# Designing a nanobody against an integrase DNA-binding domain

Our target is an integrase DNA-binding domain-containing protein from Pseudomonadota.

Target sequence: MLTDAALKHLKPKEKAYKVTDRDGMYVRVGTNGTISFRLDYRLHRRRETVTFGKYGPSGLSLASAREKCIDAKRMVQEGLSPSIEKQRDKRRIKEALEGAQRLPIDADAGLS

Starting nanobody, numbered sequentially: QVQLVESGGGLVQAGDSLRLSCAASGRTSSRRDAGWFRQALGKEREFVAVIYWLTGDTYYTDSVKGRFTISRDNAKNTVYLQMNSLKPEDTAVYYCARRLRFATGPDYLLSEYPYWGQGTQVTVSS

A model of the two together, with the target as the first chain:
């Protein structure tokens, strides 16, 4: 099981490597020092991997990654793919950033 | 789809309290971290608070710690922001949001949130 202290001390090696946390979640330490949270799972007799995010000051916290892992495992138990849901959310983010879905900053003139 | 509706904004005096509400509709909104952001005139939208959907853990931007409290009522699919000891610097449009179900970055980034409300104005006069 990992801690924040342990994560901060993980060093890159000649090859990428994995360090197990809990509930099937692990981190992958890349050769450039990138630490990413991952879960391998089986769905419809196929093996898939979902990446929850990168660890670091600009990244995903260990606590948040663990929460996402538990949610992903529940999703798999329901027969749904975490990887597909992640792709759908990415599309919604792109649409939200590009579209004029946000109202003018003056809420008194507001719509909705 | 998810629709978010904020309420509770208004004009108040410094030192007053306000409670913002964010009601969500749609099945997928109940299993997502919920956040509050704000945007003052002429500034970029900034993170205020988040509550994690599973654990209920909360995190705040430094300028509101001890004054603001994010909470939720899962039965009503509603998230609240209790704002105490309001200051003129808190004047902004406040937006509620729902985070990526499988986040890829920090919880304070706008790019982590696919769903947003319309915003509600909070004005704090001195």

Every structure here is a computed model, and every outcome a prediction from it, not a measurement.

## Round 1: R101P + P114E

We begin in the binder's CDR3, where Arg101 becomes proline and Pro114 glutamate. Neither has contacts we can trust, because the starting nanobody has no reliable pose. Predicted affinity decreases. The variant is also unplaced, so we have no structural explanation, and the parent sequence stays.

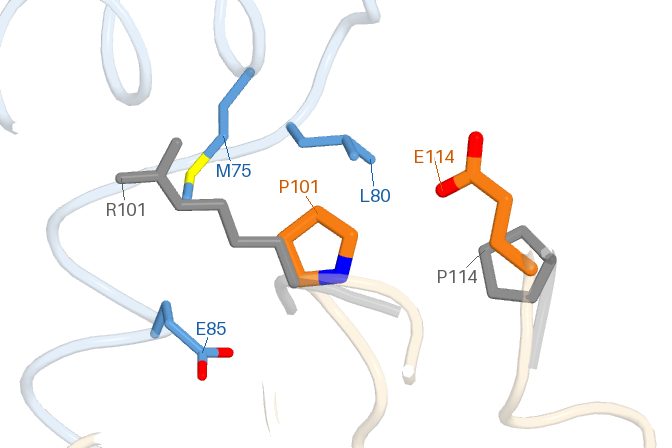
R101P + P114E, overlaid near target Met75, Leu80 and Glu85, with old side chains gray, new ones orange and target residues blue. The close-ups each come from a single predicted structure, whose polar contacts are dashed; only those that persist from model to model count as bonds in the text.

## Round 2: L100M + T104D + P114L

From the same unplaced start, we change Leu100, Thr104 and Pro114. This combination is predicted to boost binding and becomes the parent sequence.

Now we have a pose. Met100 lies against target Asp89, Lys90 and Ile93, Asp104 forms salt bridges with target Lys86 and Lys90, and Leu114 rests on target Arg92 and Ile93. Any of the three could be helping to anchor CDR3 along this helix.

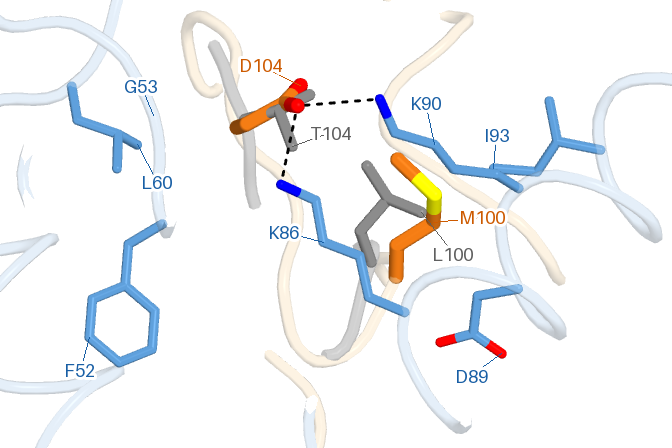
T104D and L100M with target Lys86, Asp89, Lys90 and Ile93.

## Round 3: A103G + L114E

Ala103 grazes target Phe52, Leu60 and Lys68, while Leu114 covers target Arg92 and Ile93. With glycine and glutamate there, predicted affinity decreases sharply. No dependable pose remains, perhaps because glutamate makes a poor neighbor for that nonpolar isoleucine.

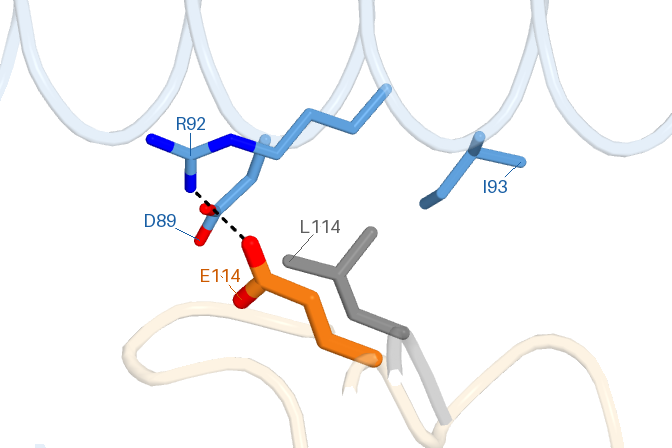
L114E with target Asp89, Arg92 and Ile93.

## Round 4: D57N + M100R + S111V

Asp57, in CDR2, has no consistent partner. Met100 contacts target Asp89, Lys90 and Ile93, and Ser111 brushes that same isoleucine. The triple mutant is a far poorer predicted binder and cannot be placed reliably. Repulsion between Arg100 and target Lys90 is one possible cause.

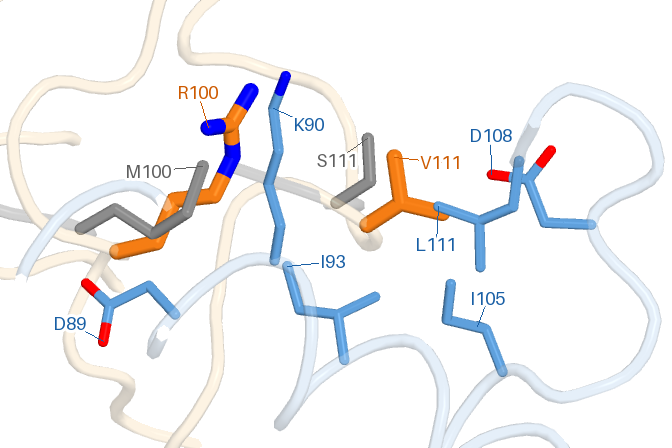
M100R and S111V with target Asp89, Lys90 and Ile93.

## Round 5: T55S + G105Y

Thr55, in CDR2, leans on target Glu67 and makes a backbone hydrogen bond to it. Gly105 skims the target loop from Ser58 to Leu60. Predicted affinity increases, and we carry both mutations forward.

Ser55 hydrogen-bonds to target Glu67, while Tyr105 hardly engages. Elsewhere, binder Asp33 gains a salt bridge to target Lys68 as binder Phe102 leaves that lysine, and Pro106 reaches target Gly59. The benefit may therefore be partly indirect.

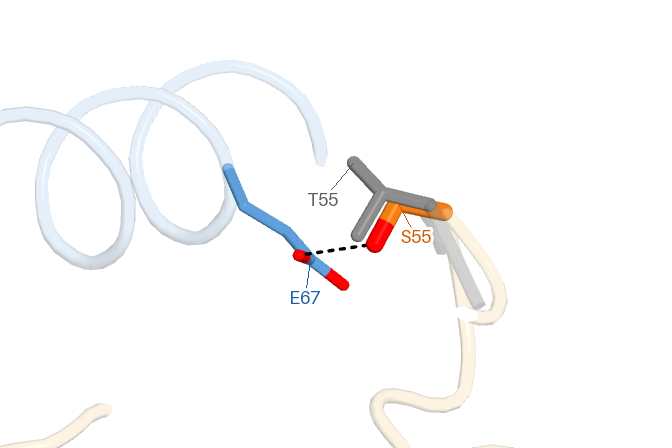
T55S beside target Glu67.

## Round 6: D33S + M100L

Asp33, in CDR1, pairs with target Lys68 but also sits near the target's negative Glu67. Met100 spans target Lys86, Asp89, Lys90 and Ile93. Changing both is predicted to diminish binding greatly.

The pose shifts. Ser33 hydrogen-bonds to target Glu67, and Leu100 keeps only target Asp89 and Ile93. Binder Arg32 loses its salt bridges to target Glu85 and Asp89, which may outweigh the contacts gained elsewhere.

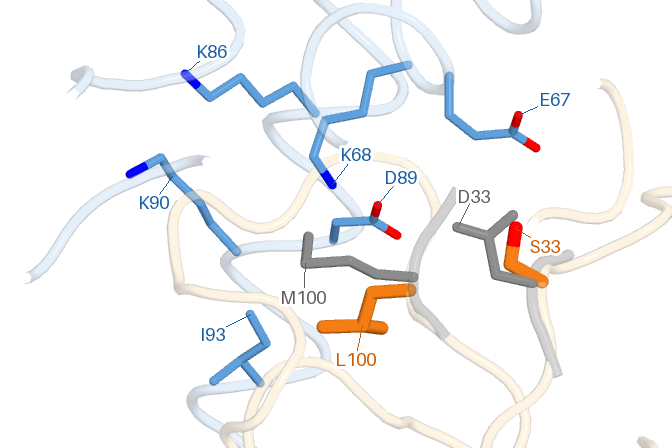
M100L and D33S with target Glu67, Lys68, Asp89 and Ile93.

## Round 7: D104G + Y105G + L114P

Asp104 pairs with target Lys86 and Lys90, Tyr105 grazes target Ser58 and Leu60, and Leu114 meets target Asp89, Arg92 and Ile93. Predicted affinity is essentially unchanged, so we keep the parent sequence.

In an altered pose, Gly104 bonds backbone to backbone with target Phe52, Gly105 brushes target Gly59, and Pro114 retains leucine's partners. New backbone hydrogen bonds, including one from Ala103 to target Lys68, plausibly offset the lost salt bridges.

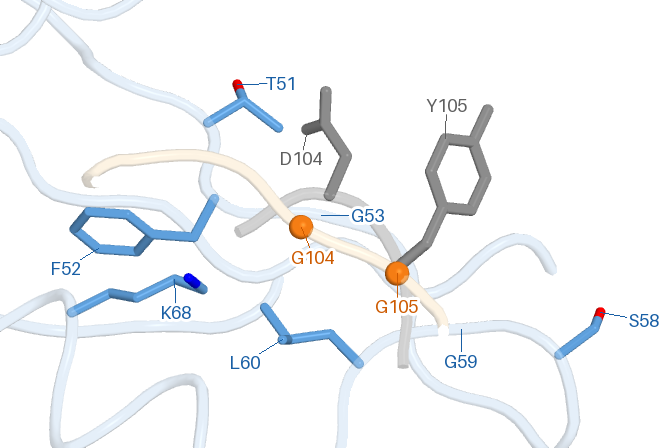
D104G and Y105G with target Phe52, Gly59 and Lys68.

## Round 8: P106D + Y108F

Further along CDR3, Pro106 rests on target Ser58 and Gly59, and Tyr108 just reaches target Pro57 and Ser58. Aspartate and phenylalanine give a much poorer predicted binder, with no settled pose. Proline's rigidity may matter here, though we cannot separate it from tyrosine's hydroxyl.

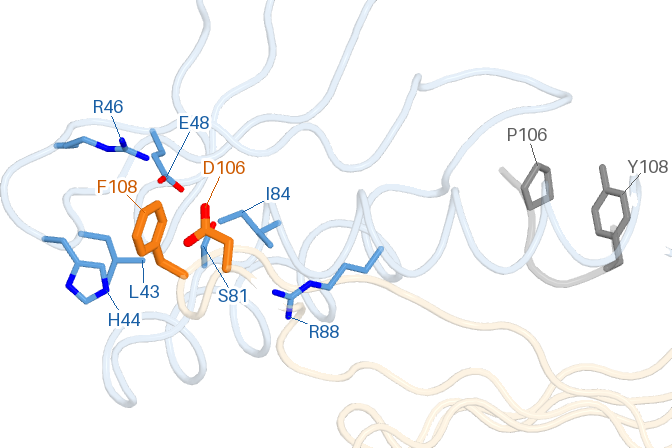
P106D + Y108F, overlaid on the earlier pose, with target Leu43, His44 and Arg46.

## Round 9: R32W + R99N

Here we replace two arginines. Arg32 forms salt bridges with target Glu85 and Asp89, close to target Arg92, while Arg99 sits near the target's positive Lys68. Predicted affinity decreases steeply, and the pose becomes uncertain. Losing the bridges may cost more than easing repulsion returns.

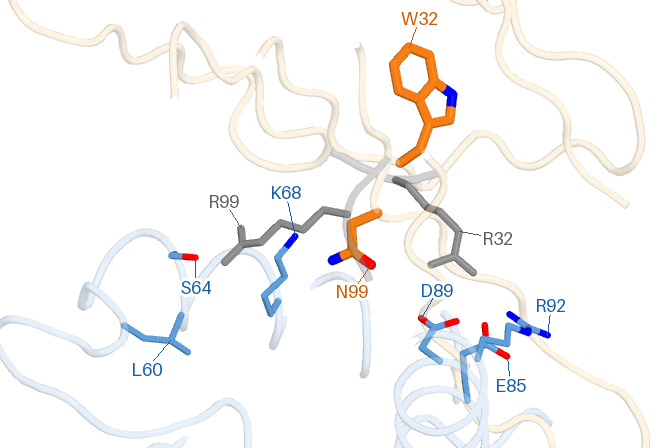
R99N and R32W, overlaid on the earlier pose, with target Lys68, Glu85 and Asp89.

## Round 10: R31S + D104P + L114R

Arg31, in CDR1, pairs with target Glu78, and Asp104 with target Lys86 and Lys90. Leu114 touches target Asp89, Arg92 and Ile93. These mutations are predicted to diminish binding severely. Without a trustworthy pose, we can only suspect lost charge pairs and a positive side chain beside target Arg92.

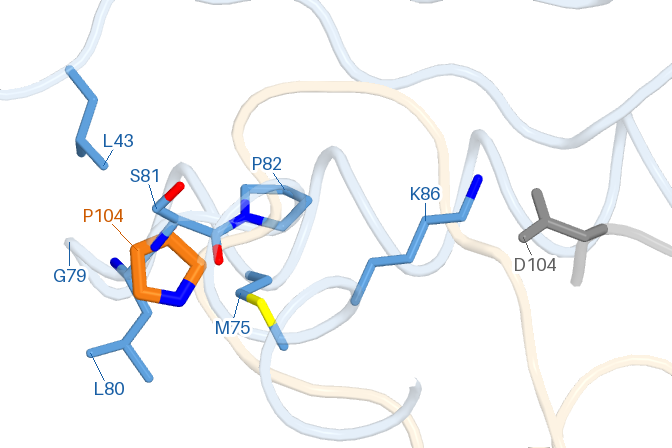
D104P, overlaid on the earlier pose, with target Met75, Pro82 and Lys86.

## Round 11: L54F + L114I

Leu54, in CDR2, nestles against target Glu67 and Ile70, with a backbone hydrogen bond to the glutamate. Leu114 still meets target Asp89, Arg92 and Ile93. The result is a far poorer predicted binder that docks unreliably. Both replacements remain hydrophobic, so shape probably matters at one site or both.

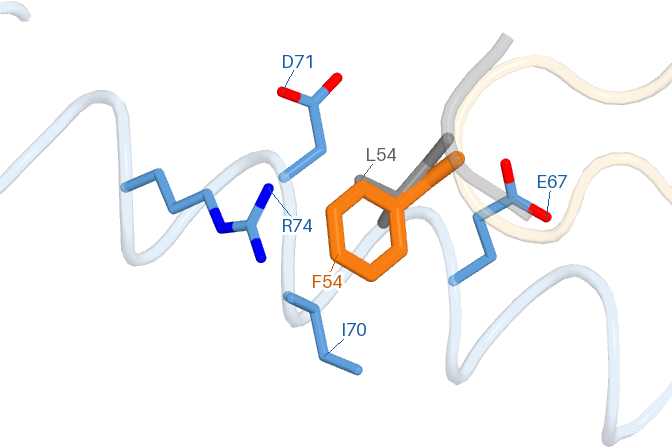
L54F, overlaid on the earlier pose, with target Glu67, Ile70, Asp71 and Arg74.

## Round 12: M100L + A103G

Met100 lies along target Lys86, Asp89, Lys90 and Ile93, and Ala103 lightly touches target Phe52, Lys68 and their surroundings. Predicted affinity increases, giving us a new parent sequence.

Leu100 keeps only target Asp89, and binder Asp33 loses its bridge to target Lys68. But Gly103 makes a backbone hydrogen bond to that lysine, and Asp104 reaches target Gly53. Perhaps dropping a methyl lets the loop approach more closely. Notice that each mutation appeared earlier in a losing combination.

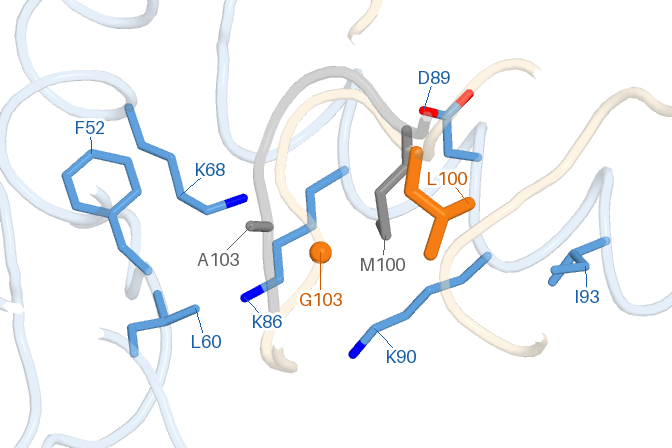
M100L + A103G with target Phe52, Lys68 and Asp89.

## Round 13: Y52G + L114V

Tyr52, in CDR2, rests on target Glu67, and Leu114 on target Arg92 and Ile93. Shrinking both is predicted to diminish binding markedly. The nanobody moves: Gly52 grazes target Asp89, Val114 finds no lasting partner, and Ser55 loses its backbone bond to target Glu67. Lost packing likely unseats it.

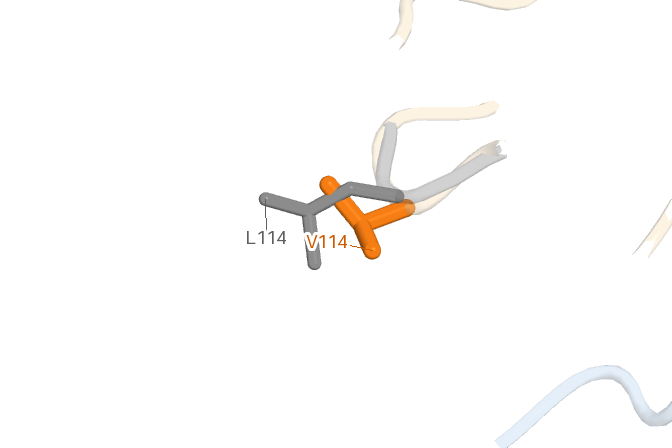
L114V, overlaid on the new pose, with no target residue near enough to draw.

## Round 14: L100E + D104M + L114F

Leu100 touches target Asp89, Asp104 meets target Gly53, Lys86 and Lys90, and Leu114 covers target Arg92 and Ile93. We see a large decrease in predicted affinity, and no credible pose. Glutamate beside the target's aspartate could be repelled, though either other mutation may contribute.

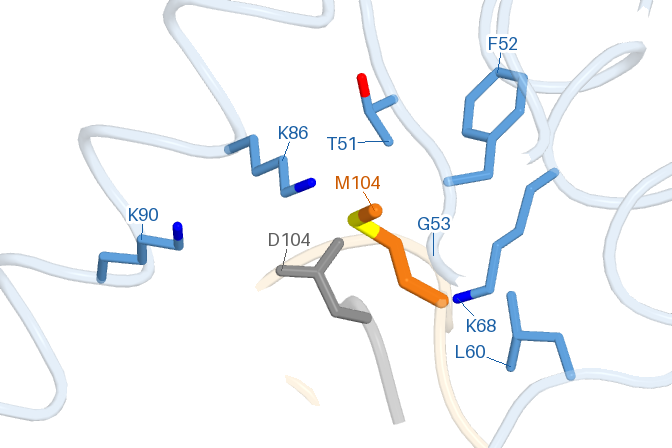
D104M, overlaid on the earlier pose, with target Gly53, Lys86 and Lys90.

## Round 15: D33S + D104T + Y105G

Asp33 sits near target Glu67. Asp104 contacts target Gly53 and bridges to target Lys86 and Lys90, while Tyr105 skims target Ser58 and Leu60. This variant is a better predicted binder, and we adopt it.

Ser33 and Gly105 make only glancing contacts, and Thr104 keeps target Gly53. As the pose shifts, Arg31 gains target Asp71 and Arg74, and Tyr52 gains target Ala63, although Trp53 leaves target Asp71. Unlike in round 6, Asp33 has no salt bridge to lose, so removing its charge may mainly relieve repulsion.

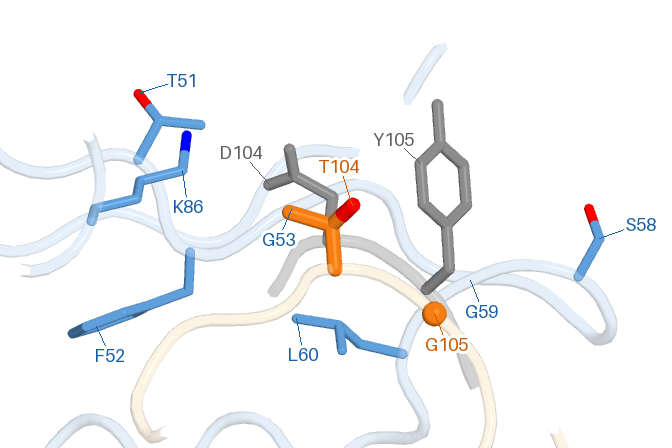
D104T and Y105G with target Gly53, Ser58, Leu60 and Lys86.

## Round 16: Y59R + F102D + G105D

Tyr59 brushes target Ala63, and Gly105 the target loop around Gly59. Phe102 is surrounded by target residues, including Phe52, Ala72, Met75 and Pro82. Predicted affinity decreases drastically, leaving no convincing pose. Putting a charge in that largely nonpolar pocket is a likely cause, though it is not tested alone.

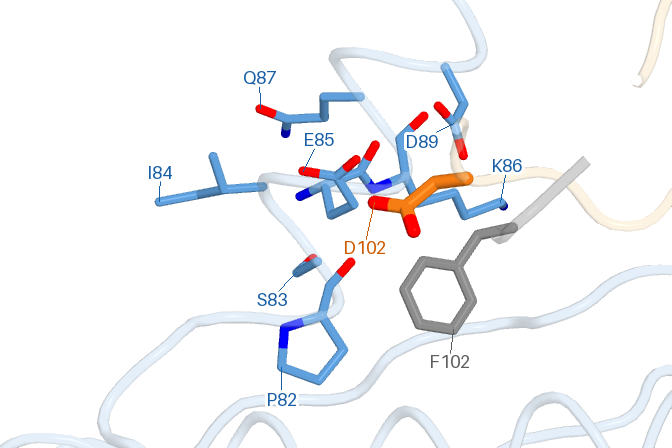
F102D, overlaid on the earlier pose, with target Pro82, Glu85, Lys86 and Asp89.

## What this target wants

Our best design comes from round 15. It is a far better predicted binder than the start and, after reversions, differs only by D33S + T55S + A103G + P114L.

Final sequence: QVQLVESGGGLVQAGDSLRLSCAASGRTSSRRSAGWFRQALGKEREFVAVIYWLSGDTYYTDSVKGRFTISRDNAKNTVYLQMNSLKPEDTAVYYCARRLRFGTGPDYLLSEYLYWGQGTQVTVSS

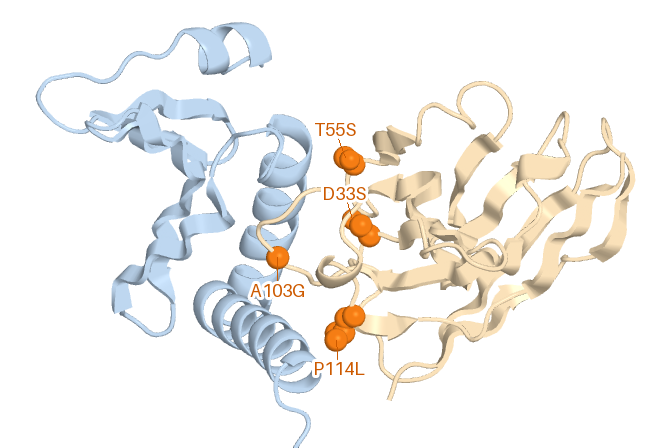
The final complex, with the target pale blue, the binder pale orange and side chains changed from the start as orange spheres.

The predictions favor an aromatic Phe102 in the pocket by target Phe52 and Met75. Around it, they favor arginines facing the target's acids: Arg31 with Asp71 and Glu78, Arg32 with Glu85, and Arg101 with Asp71. In CDR2, Tyr52 and Leu54 supply packing and Ser55 hydrogen bonds around target Glu67. In CDR3, the favored pattern is leucine or methionine at 100, a small residue at 103, proline at 106 and leucine at 114. The salt bridges from binder position 104 appear dispensable.

The predictions disfavor charges at binder positions 100, 102 and 114, loss of the CDR1 arginines, and reshaping of Tyr52 or Leu54. Because every round changes several residues, each of these preferences remains an inference from combinations.